# Reading a minibinder's interface with a solute-binding protein

Target, a solute-binding protein family 3/N-terminal domain-containing protein: MQWALSSEEIDIAIICKDAAKQYVNVNSGFEIVGTVVQNSDIFLLSDNNPEKIGVIQNRDYQSELVKKYYKNVEVAPLLGTALAYGLESNLVDGVVIDCIKSIGLEGKRKSTTKLGDYDTYVLVVNKEFKKSKAYSDFITLYNKSVDALKNKATFKKVLKEYRNIRNIDMEEISNWKLKFLKIKAID

Starting minibinder, 67 residues: DDELVPAFRIRKRRDENGNPIIVVRKDDRRADREELIRAIAPALIALLGDDDDDEEEEIAAYGRRRR

The predicted pose of the binder on its target:
């Protein structure tokens, strides 16, 4: 996320909550404007009594989730691209992983939301771009897309078309409490 | 005239920790409102179910010919 990304002209970014805090701390021309996604992770376990649970390194909220739900479990930080492999290879007994990705993986899924909601991804904007009509237009269309994703048929269609997921249990998915949130429009 | 909005280029990238990122840049070309609405929902889903294979994926670039 670092300085190298700031050399590109980025108007808006959607990034995980912890990365966003670091980004705006280093890049004063950007600010966090709100939460985009809540509750997008799940525990995927290979053992009902895990001793070691993998999380994405530098995602502090994931480490806190593990500690909240599992009192005597070692938290193992991994690259996000190594989570599925870490579980498959028994480097860990479970992972905190994106709930949609978990559909294609073996393991027992356990809720991350029984003890409360959490923010996963936030919207970050260039401060000068935020003043523009183009920003207003984007937010208007973004909010309409959030509304569209509340429709179960639309959500299923996007998952099928973009992620090629065919056998979707919508009752299970709604129990995960995955939420896409609107962003407040500016004047 | 409200049916045209500024075009946006929407891409999925990955950070140094393996996290998916959506980046959006205004494009100077005008775009159909419906085309942009159709791109944002896949962009939100692109944050989820990441397959780990691509470093960057273009989700929407209104007005560009597909290769």
């Amino acid at each position: 996320m670092q300085w190298a990304l700031s050399s590109e002209e980025i108007d808006i970014a959607i990034i995980c909550k912890d990365a966003a805090k670091q980004y705006v701390n280093v890049n004063s021309g950007f600010e966090i404007v709100g939460t985009v996604v809540q509750n997008s992770d799940i525990f995927l376990l290979s053992d009902n009594n895990p001793e070691k649970i993998g999380v994405i390194q530098n995602r502090d909220y994931q480490s806190e989730l593990v500690k909240k739900y599992y009192k005597n479990v070692e938290v193992a930080p991994l690259l996000g691209t190594a989570l599925a492999y870490g579980l498959e290879s028994n480097l860990v007994d479970g992972v905190v992983i994106d709930c949609i990705k978990s559909i294609g993986l073996e393991g027992k899924r356990k809720s991350t939301t029984k003890l409360g909601d959490y923010d996963t991804y936030v919207l970050v904007v260039n401060k000068e771009f935020k003043k523009s009509k183009a920003y207003s237009d984007f937010i208007t269309l973004y909010n309409k897309s959030v509304d569209a994703l509340k429709n179960k048929a639309t959500f299923k269609k996007v998952l099928k078309e973009y992620r090629n997921i065919r056998n979707i249990d919508m009752e299970e998915i709604s129990n995960w409490k995955l939420k896409f949130l609107k962003i407040k429009a500016i004047d | 005239d409200d049916e045209l909005v500024p075009a946006f280029r929407i891409r999925k990238r990955r950070d140094e920790n393996g996290n998916p990122i959506i980046v959006v840049r205004k494009d100077d070309r005008r775009a159909d409102r419906e085309e942009l609405i159709r791109a944002i929902a896949p962009a939100l889903i692109a944050l989820l179910g990441d397959d780990d294979d691509d470093e960057e994926e273009e989700i929407a670039a209104y007005g560009r010919r597909r290769r």

At the site, a binder strand spanning Ile22 to Val24 pairs with the target backbone from Asp11 to Ile14. A binder helix lays Ile40, Leu44, Ile45 and Leu48 across a largely nonpolar surface that includes target Phe138, Tyr142, Val158 and Phe180. From a loop, binder Asn17 hydrogen-bonds to target Gln57 and Asn58.

Nothing here is measured; every structure and outcome is a computed prediction. Edits always refer to the binder, and each trial modifies the current lead, initially the starting design.

## The paired strand and the helix margins

Trial 1. My colleague expects I21V+G49A to bind more poorly than the starting design. Do the predictions agree?

Prediction: No, it binds more strongly and becomes the current lead. Val21 keeps contact with target Ile15 but loses Met1. Just past the helix, Ala49 gives up glycine's backbone hydrogen bond to target Asp98, keeps the one to target Arg163, and now also rests against that arginine. The added methyl may improve the fit or restrain the loop, though neither edit is tested alone.

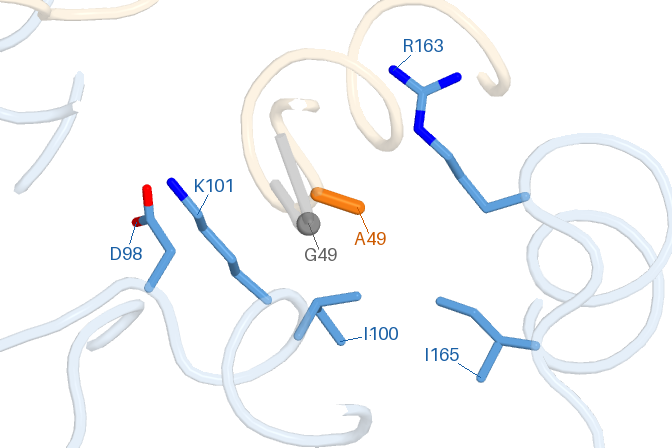
G49A, with the old residue in gray, the new in orange, and target residues including Asp98 and Arg163 in blue. Dashes in these pictures mark polar contacts in a single prediction; only those that persist from model to model count as bonds in the text.

Trial 2. Is E16K+A41D predicted to be a stronger or weaker binder than the current lead?

Prediction: Neither, it is about on par, and the lead stays. Glu16 lies against target Met1 and Gln2, whereas Lys16 only grazes target Gln57 and Leu79. Asp41 retains alanine's contacts with target Leu149 and Val158 and adds a hydrogen bond to target Ser145. That bond may offset the cost of placing a charge beside nonpolar residues.

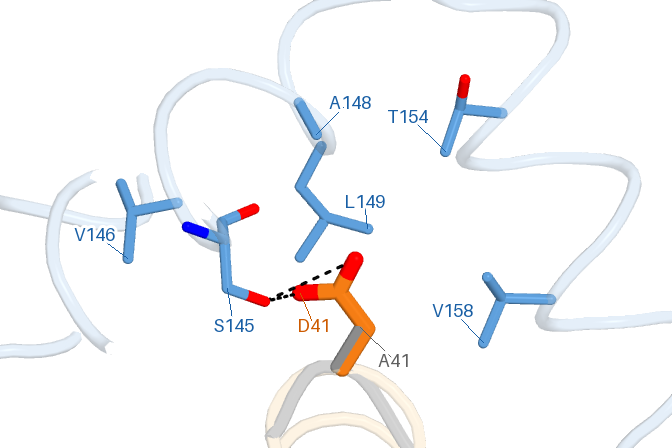
A41D with target Ser145, Leu149 and Val158.

Trial 3. Suppose I introduce E16D+V21I. What happens to modelled binding?

Prediction: Binding stays put, so neither edit is kept. Asp16 trades glutamate's contacts for a hydrogen bond to the backbone of target Met1, and Ile21 reaches target Leu5 as well as Ile15. Restoring isoleucine at no evident cost suggests that G49A matters more in trial 1, although E16D clouds the comparison.

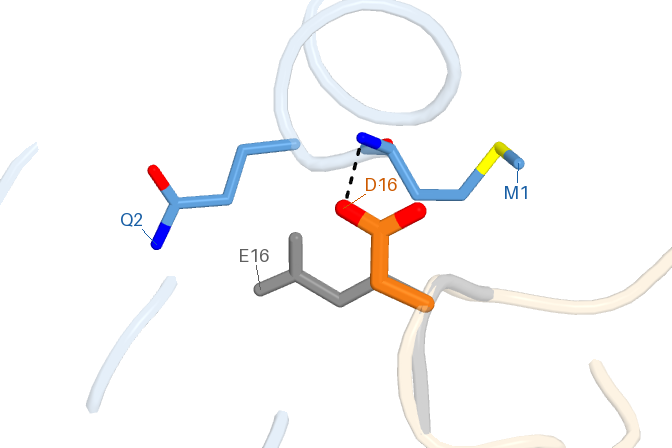
E16D with target Met1 and Gln2.

Trial 4. Would E16D+R25K be expected to bind any differently from the current lead?

Prediction: No, essentially no differently, and the lead is unchanged. Asp16 stays against target Met1 and Gln2, hydrogen-bonding to the latter's backbone. Lys25 keeps arginine's contact with target Glu9 and adds a salt bridge to target Asp11 and a hydrogen bond to the backbone of target Glu8. Such polar bonds compete with water, which may explain the lack of net gain.

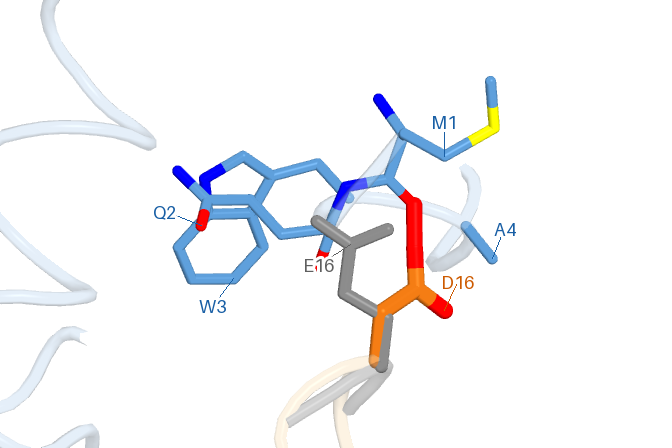
E16D with target Met1, Gln2, Trp3 and Ala4.

## The polar loop and the nonpolar surface

Trial 5. True or false: relative to the current lead, N17Y+L47E would favor predicted binding.

Prediction: False; it strongly disfavors binding and is dropped. Tyr17 still touches target Gln57 and Asn58 and keeps the backbone bond to target Gly80, but asparagine's hydrogen bonds to the first two disappear. Leu47 rests on target Tyr121, while Glu47 finds no lasting partner. Either the lost polar bonds or the lost nonpolar contact could be responsible.

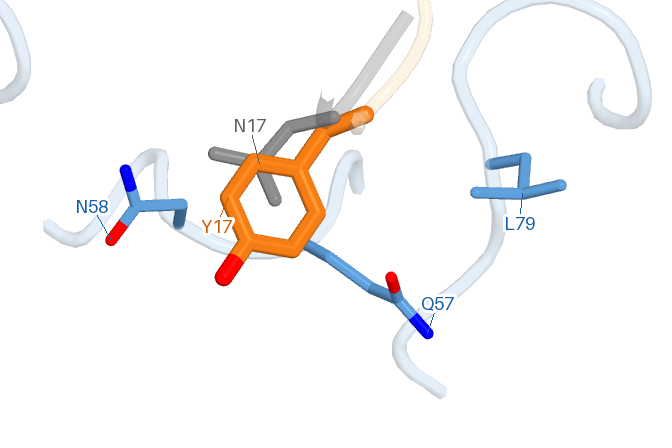
N17Y with target Gln57, Asn58 and Leu79.

Trial 6. Is it true, as my colleague thinks, that F8Y+E57D is predicted to bind more poorly than the current lead?

Prediction: Yes, it binds more weakly and is set aside. Tyr8 stays on target Ala134 and Phe138 and hydrogen-bonds to their backbones, but loses phenylalanine's contact with target Phe129. Asp57 loses glutamate's hydrogen bond to target Tyr162 and salt bridge to target Arg163, plausibly because it is one carbon shorter. The cost cannot be divided between the edits.

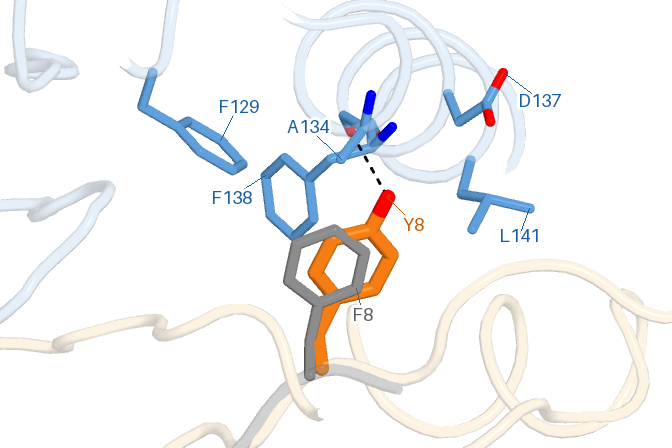
F8Y with target Phe129, Ala134 and Phe138.

Trial 7. Does A49Y+R65K compute as a stronger or weaker binder than the current lead?

Prediction: Neither, they are comparable, and the lead stands. Tyr49 spreads across target Ile100, Lys101, Arg163 and Ile165 but loses alanine's backbone hydrogen bond to that arginine. Position 65 has no persistent target contact with either side chain. There appears to be room for a ring at 49, with gains and losses perhaps cancelling.

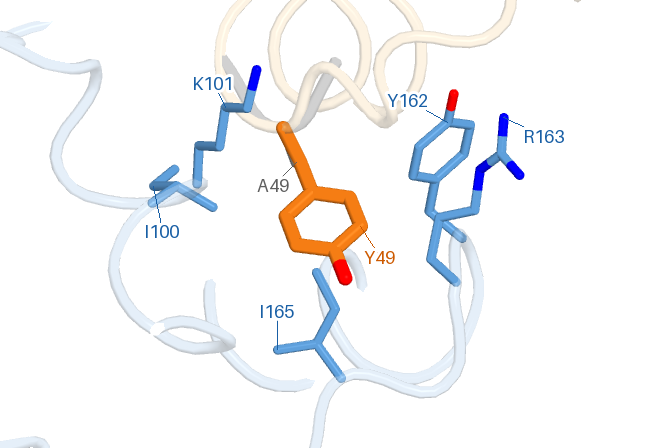
A49Y with target Ile100, Lys101, Arg163 and Ile165.

Trial 8. If I introduce N17L+I40K, what happens to predicted binding?

Prediction: Binding decreases sharply, and the pair is discarded. The variant cannot be placed reliably on the target, so only the old contacts offer clues. Leucine's side chain cannot reproduce the hydrogen bonds from Asn17 to target Gln57 and Asn58. Lysine would bring a charge to where Ile40 nestles among target Leu141, Tyr142 and Ser145. Both are plausible liabilities.

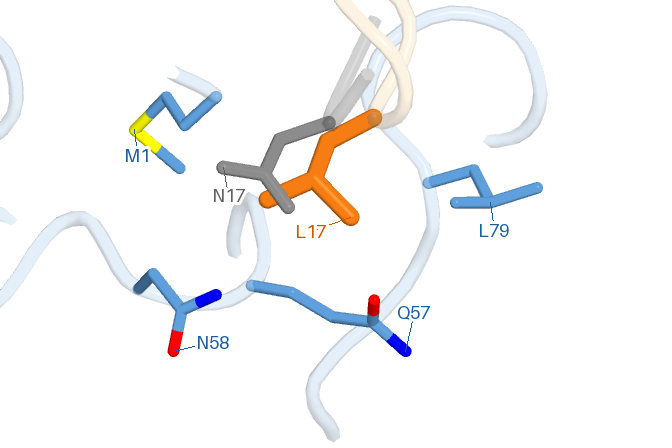
N17L with target Gln57, Asn58 and Leu79.

## The charged rim

Trial 9. Would K26R+R33N change modelled binding relative to the current lead?

Prediction: Yes, it binds more weakly and is not kept. Arg26 preserves lysine's backbone hydrogen bond to target Asp11 and its contacts with target Phe129 and Ala134. Asn33 touches target Leu141, as arginine does. Elsewhere, binder Ala41 loses target Val158, but the contacts do not clearly explain the result.

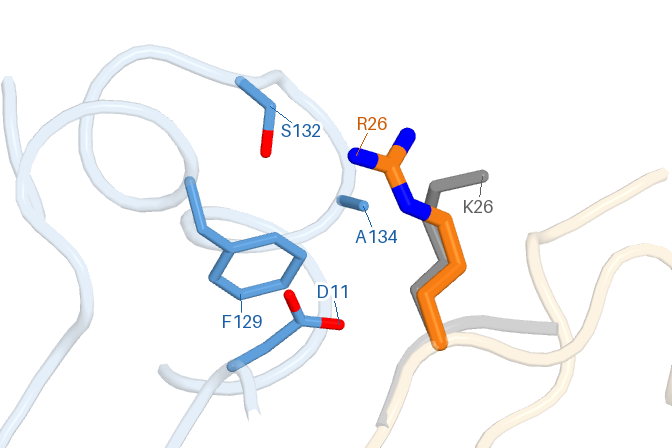
K26R with target Asp11, Phe129 and Ala134.

Trial 10. True or false: E16N+R25A would improve on the current lead's predicted binding.

Prediction: False; binding is essentially unaffected, and the lead remains. Asn16 exchanges contacts with target Met1 and Gln2 for glancing ones with target Gln2, Gln57 and Leu79. Where Arg25 leans on target Glu9, Ala25 merely brushes target Glu9 and Asp11. Neither original side chain seems to contribute much.

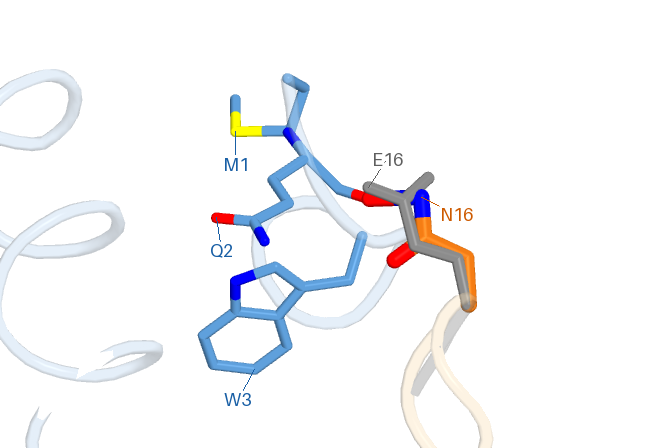
E16N with target Met1, Gln2 and Trp3.

Trial 11. A colleague expects R25E+R33K to bind more poorly than the current lead. Is that the computed result?

Prediction: No, binding is comparable, and the lead is retained. Glu25 touches target Glu9 just as arginine does, despite the reversed charge. Lys33 keeps the contact with target Leu141 while approaching the similarly charged target Lys144. Water may screen both potential repulsions.

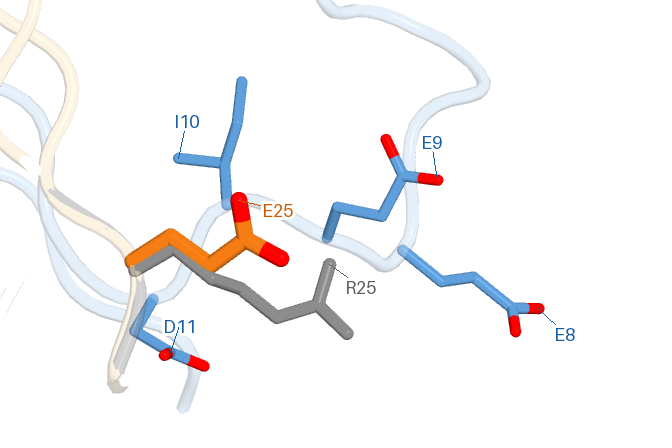
R25E with target Glu8, Glu9, Ile10 and Asp11.

## The far end of the helix

Trial 12. Should I22V+L48V be expected to bind more strongly or more weakly than the current lead?

Prediction: Neither, it is about level and is not adopted. Val22 keeps the backbone pairing with target Ile14 and now also sits snugly against it. Val48 retains target Ile100 and the backbone bond to target Lys101, but loses leucine's reach to target Tyr121, Leu178 and Phe180. New contacts elsewhere, including binder Pro20 with target Tyr121, may compensate.

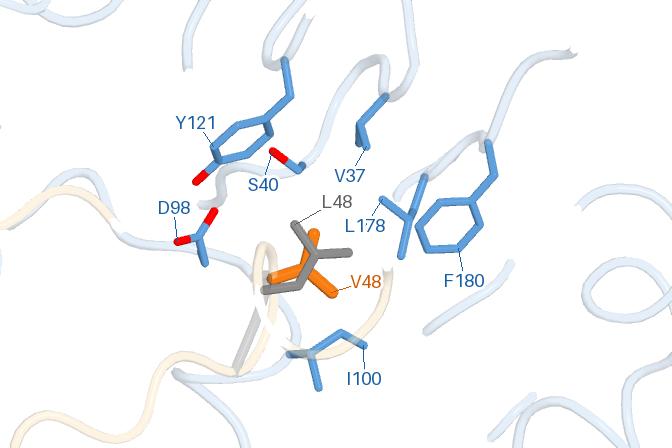
L48V with target Ile100, Tyr121, Leu178 and Phe180.

Trial 13. Say I introduce L44W+L48S. What happens to computed binding?

Prediction: Binding falls steeply, and both edits are dropped. Trp44 keeps leucine's contacts with target Tyr142 and Phe180, adds target Ile14 and Leu149, and hydrogen-bonds to target Ser145. Ser48 loses leucine's nonpolar contacts and backbone bond, only skimming target Asp98, Ile100 and Leu178. Since valine is tolerated, position 48 may need nonpolar character more than length, but the bulky tryptophan could also disturb the fit.

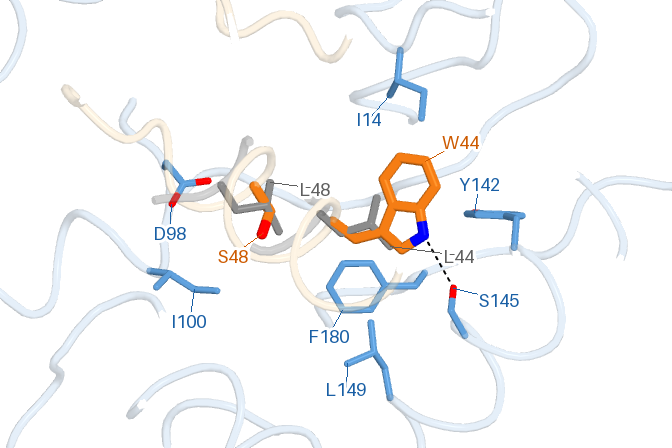
L44W+L48S with target Ile100, Tyr142, Ser145 and Phe180.

## Along the paired strand and its neighbors

Trial 14. Would N17D+R25K leave predicted binding any different from the current lead's?

Prediction: No, it is much the same, and the lead carries on. Asp17 reproduces asparagine's hydrogen bonds to target Gln57, Asn58 and Gly80. Lys25 again supplements the target Glu9 contact with bonds to target Glu8 and Asp11. Taken with the tyrosine and leucine variants, this suggests that position 17 suits a short hydrogen-bonding side chain.

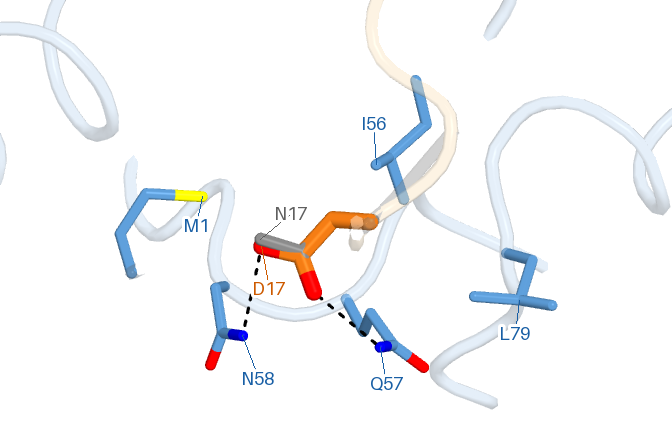
N17D with target Gln57, Asn58 and Leu79.

Trial 15. True or false: compared with the current lead, R25L+L36F would favor modelled binding.

Prediction: False; it greatly weakens binding and is rejected. Leu25 shifts from target Glu9 to Glu8 and Ile10, and Phe36 touches target Phe138 in addition to Leu141. Farther away, binder Asn17 loses target Asn58 and binder Arg14 loses target Thr81. Because position 25 tolerates lysine, alanine and glutamate, the larger ring at 36 may be displacing the binder, though Leu25 cannot be excluded.

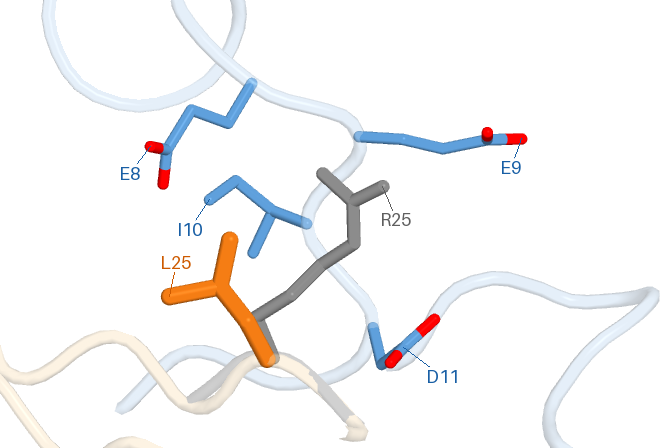
R25L with target Glu8, Glu9 and Ile10.

Trial 16. My colleague thinks D15I+V21R has poorer predicted binding than the current lead. Is that so?

Prediction: Yes, it binds far more weakly and is not carried forward. Ile15 loses aspartate's faint contact with target Ala19. Arg21 still meets target Ile15, but puts a charged side chain where valine offers a nonpolar match. Binder Asn17 also loses target Gln57, and binder Phe8 loses target Phe129, suggesting a wider shift that either edit could cause.

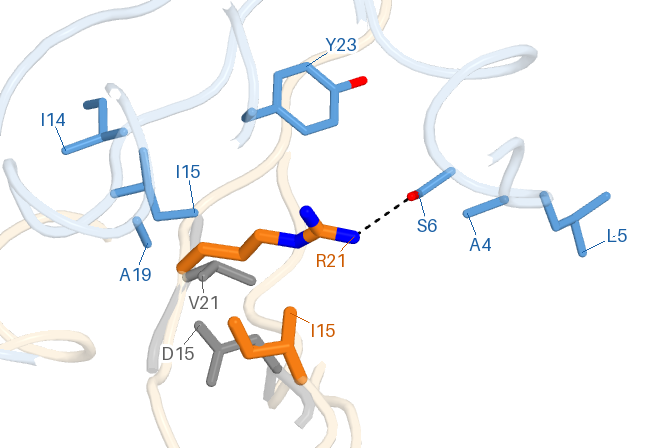
D15I+V21R with target Leu5, Ile15 and Ala19.

Trial 17. Is V23F+P42L modelled as a stronger or weaker binder than the current lead?

Prediction: Stronger, and it becomes the current lead. Val23 touches target Ile10, whereas Phe23 also reaches target Trp3 and Ala13, a nonpolar patch suited to a ring. Leu42 keeps proline's contact with target Tyr162 but loses target Val158. Replacing proline may steady the helix, where binder Arg38 gains a salt bridge to target Glu161. Either edit, or both, could supply the gain.

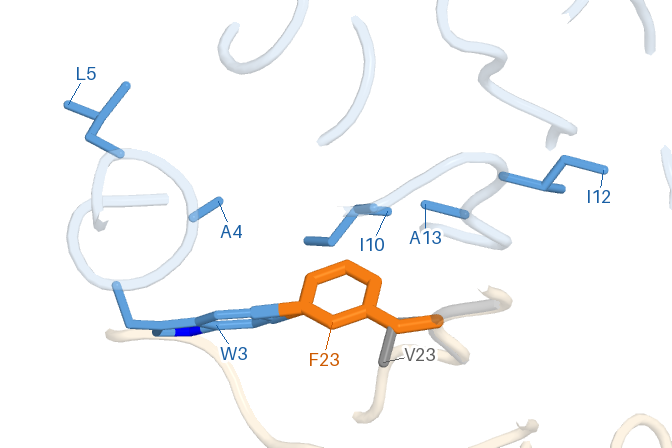
V23F with target Trp3, Ile10 and Ala13.

## The whole interface

The best design carries I21V+V23F+P42L+G49A. Its interface is modelled with confidence, and it is predicted to bind more strongly than the start.

Final sequence: DDELVPAFRIRKRRDENGNPVIFVRKDDRRADREELIRAIALALIALLADDDDDEEEEIAAYGRRRR

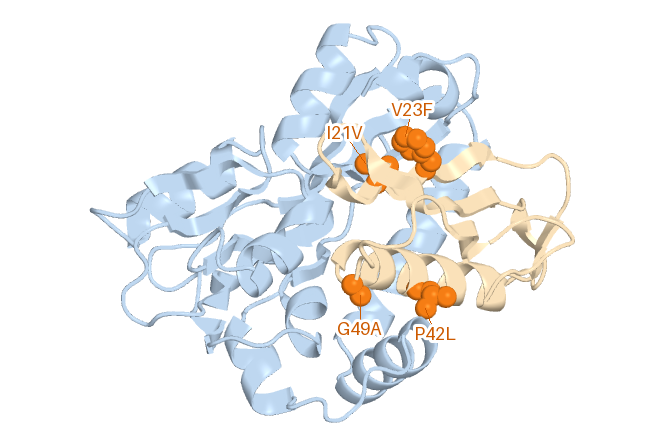
The final complex, with the target in pale blue, the binder in pale orange, and side chains that differ from the start as orange spheres.

Because the edits come in pairs, preferences at single positions are inferences. The predictions favor a binder strand paired with target Asp11 to Ile14, carrying valine or isoleucine at 21 and 22 and phenylalanine at 23. They favor a helix with nonpolar side chains at 40, 44, 45, 47 and 48, leucine over proline at 42, and alanine over glycine just beyond it at 49. Around this core, they favor keeping Phe8, asparagine or aspartate at 17 for target Gln57 and Asn58, and Glu57 for target Tyr162 and Arg163.

Binder positions 16 and 25 accept varied side chains, and extra polar bonds there bring no predicted gain. The predictions argue against variants with charge at 21, 40 or 47, larger rings at 36 or 44, serine at 48, or tyrosine or leucine at 17.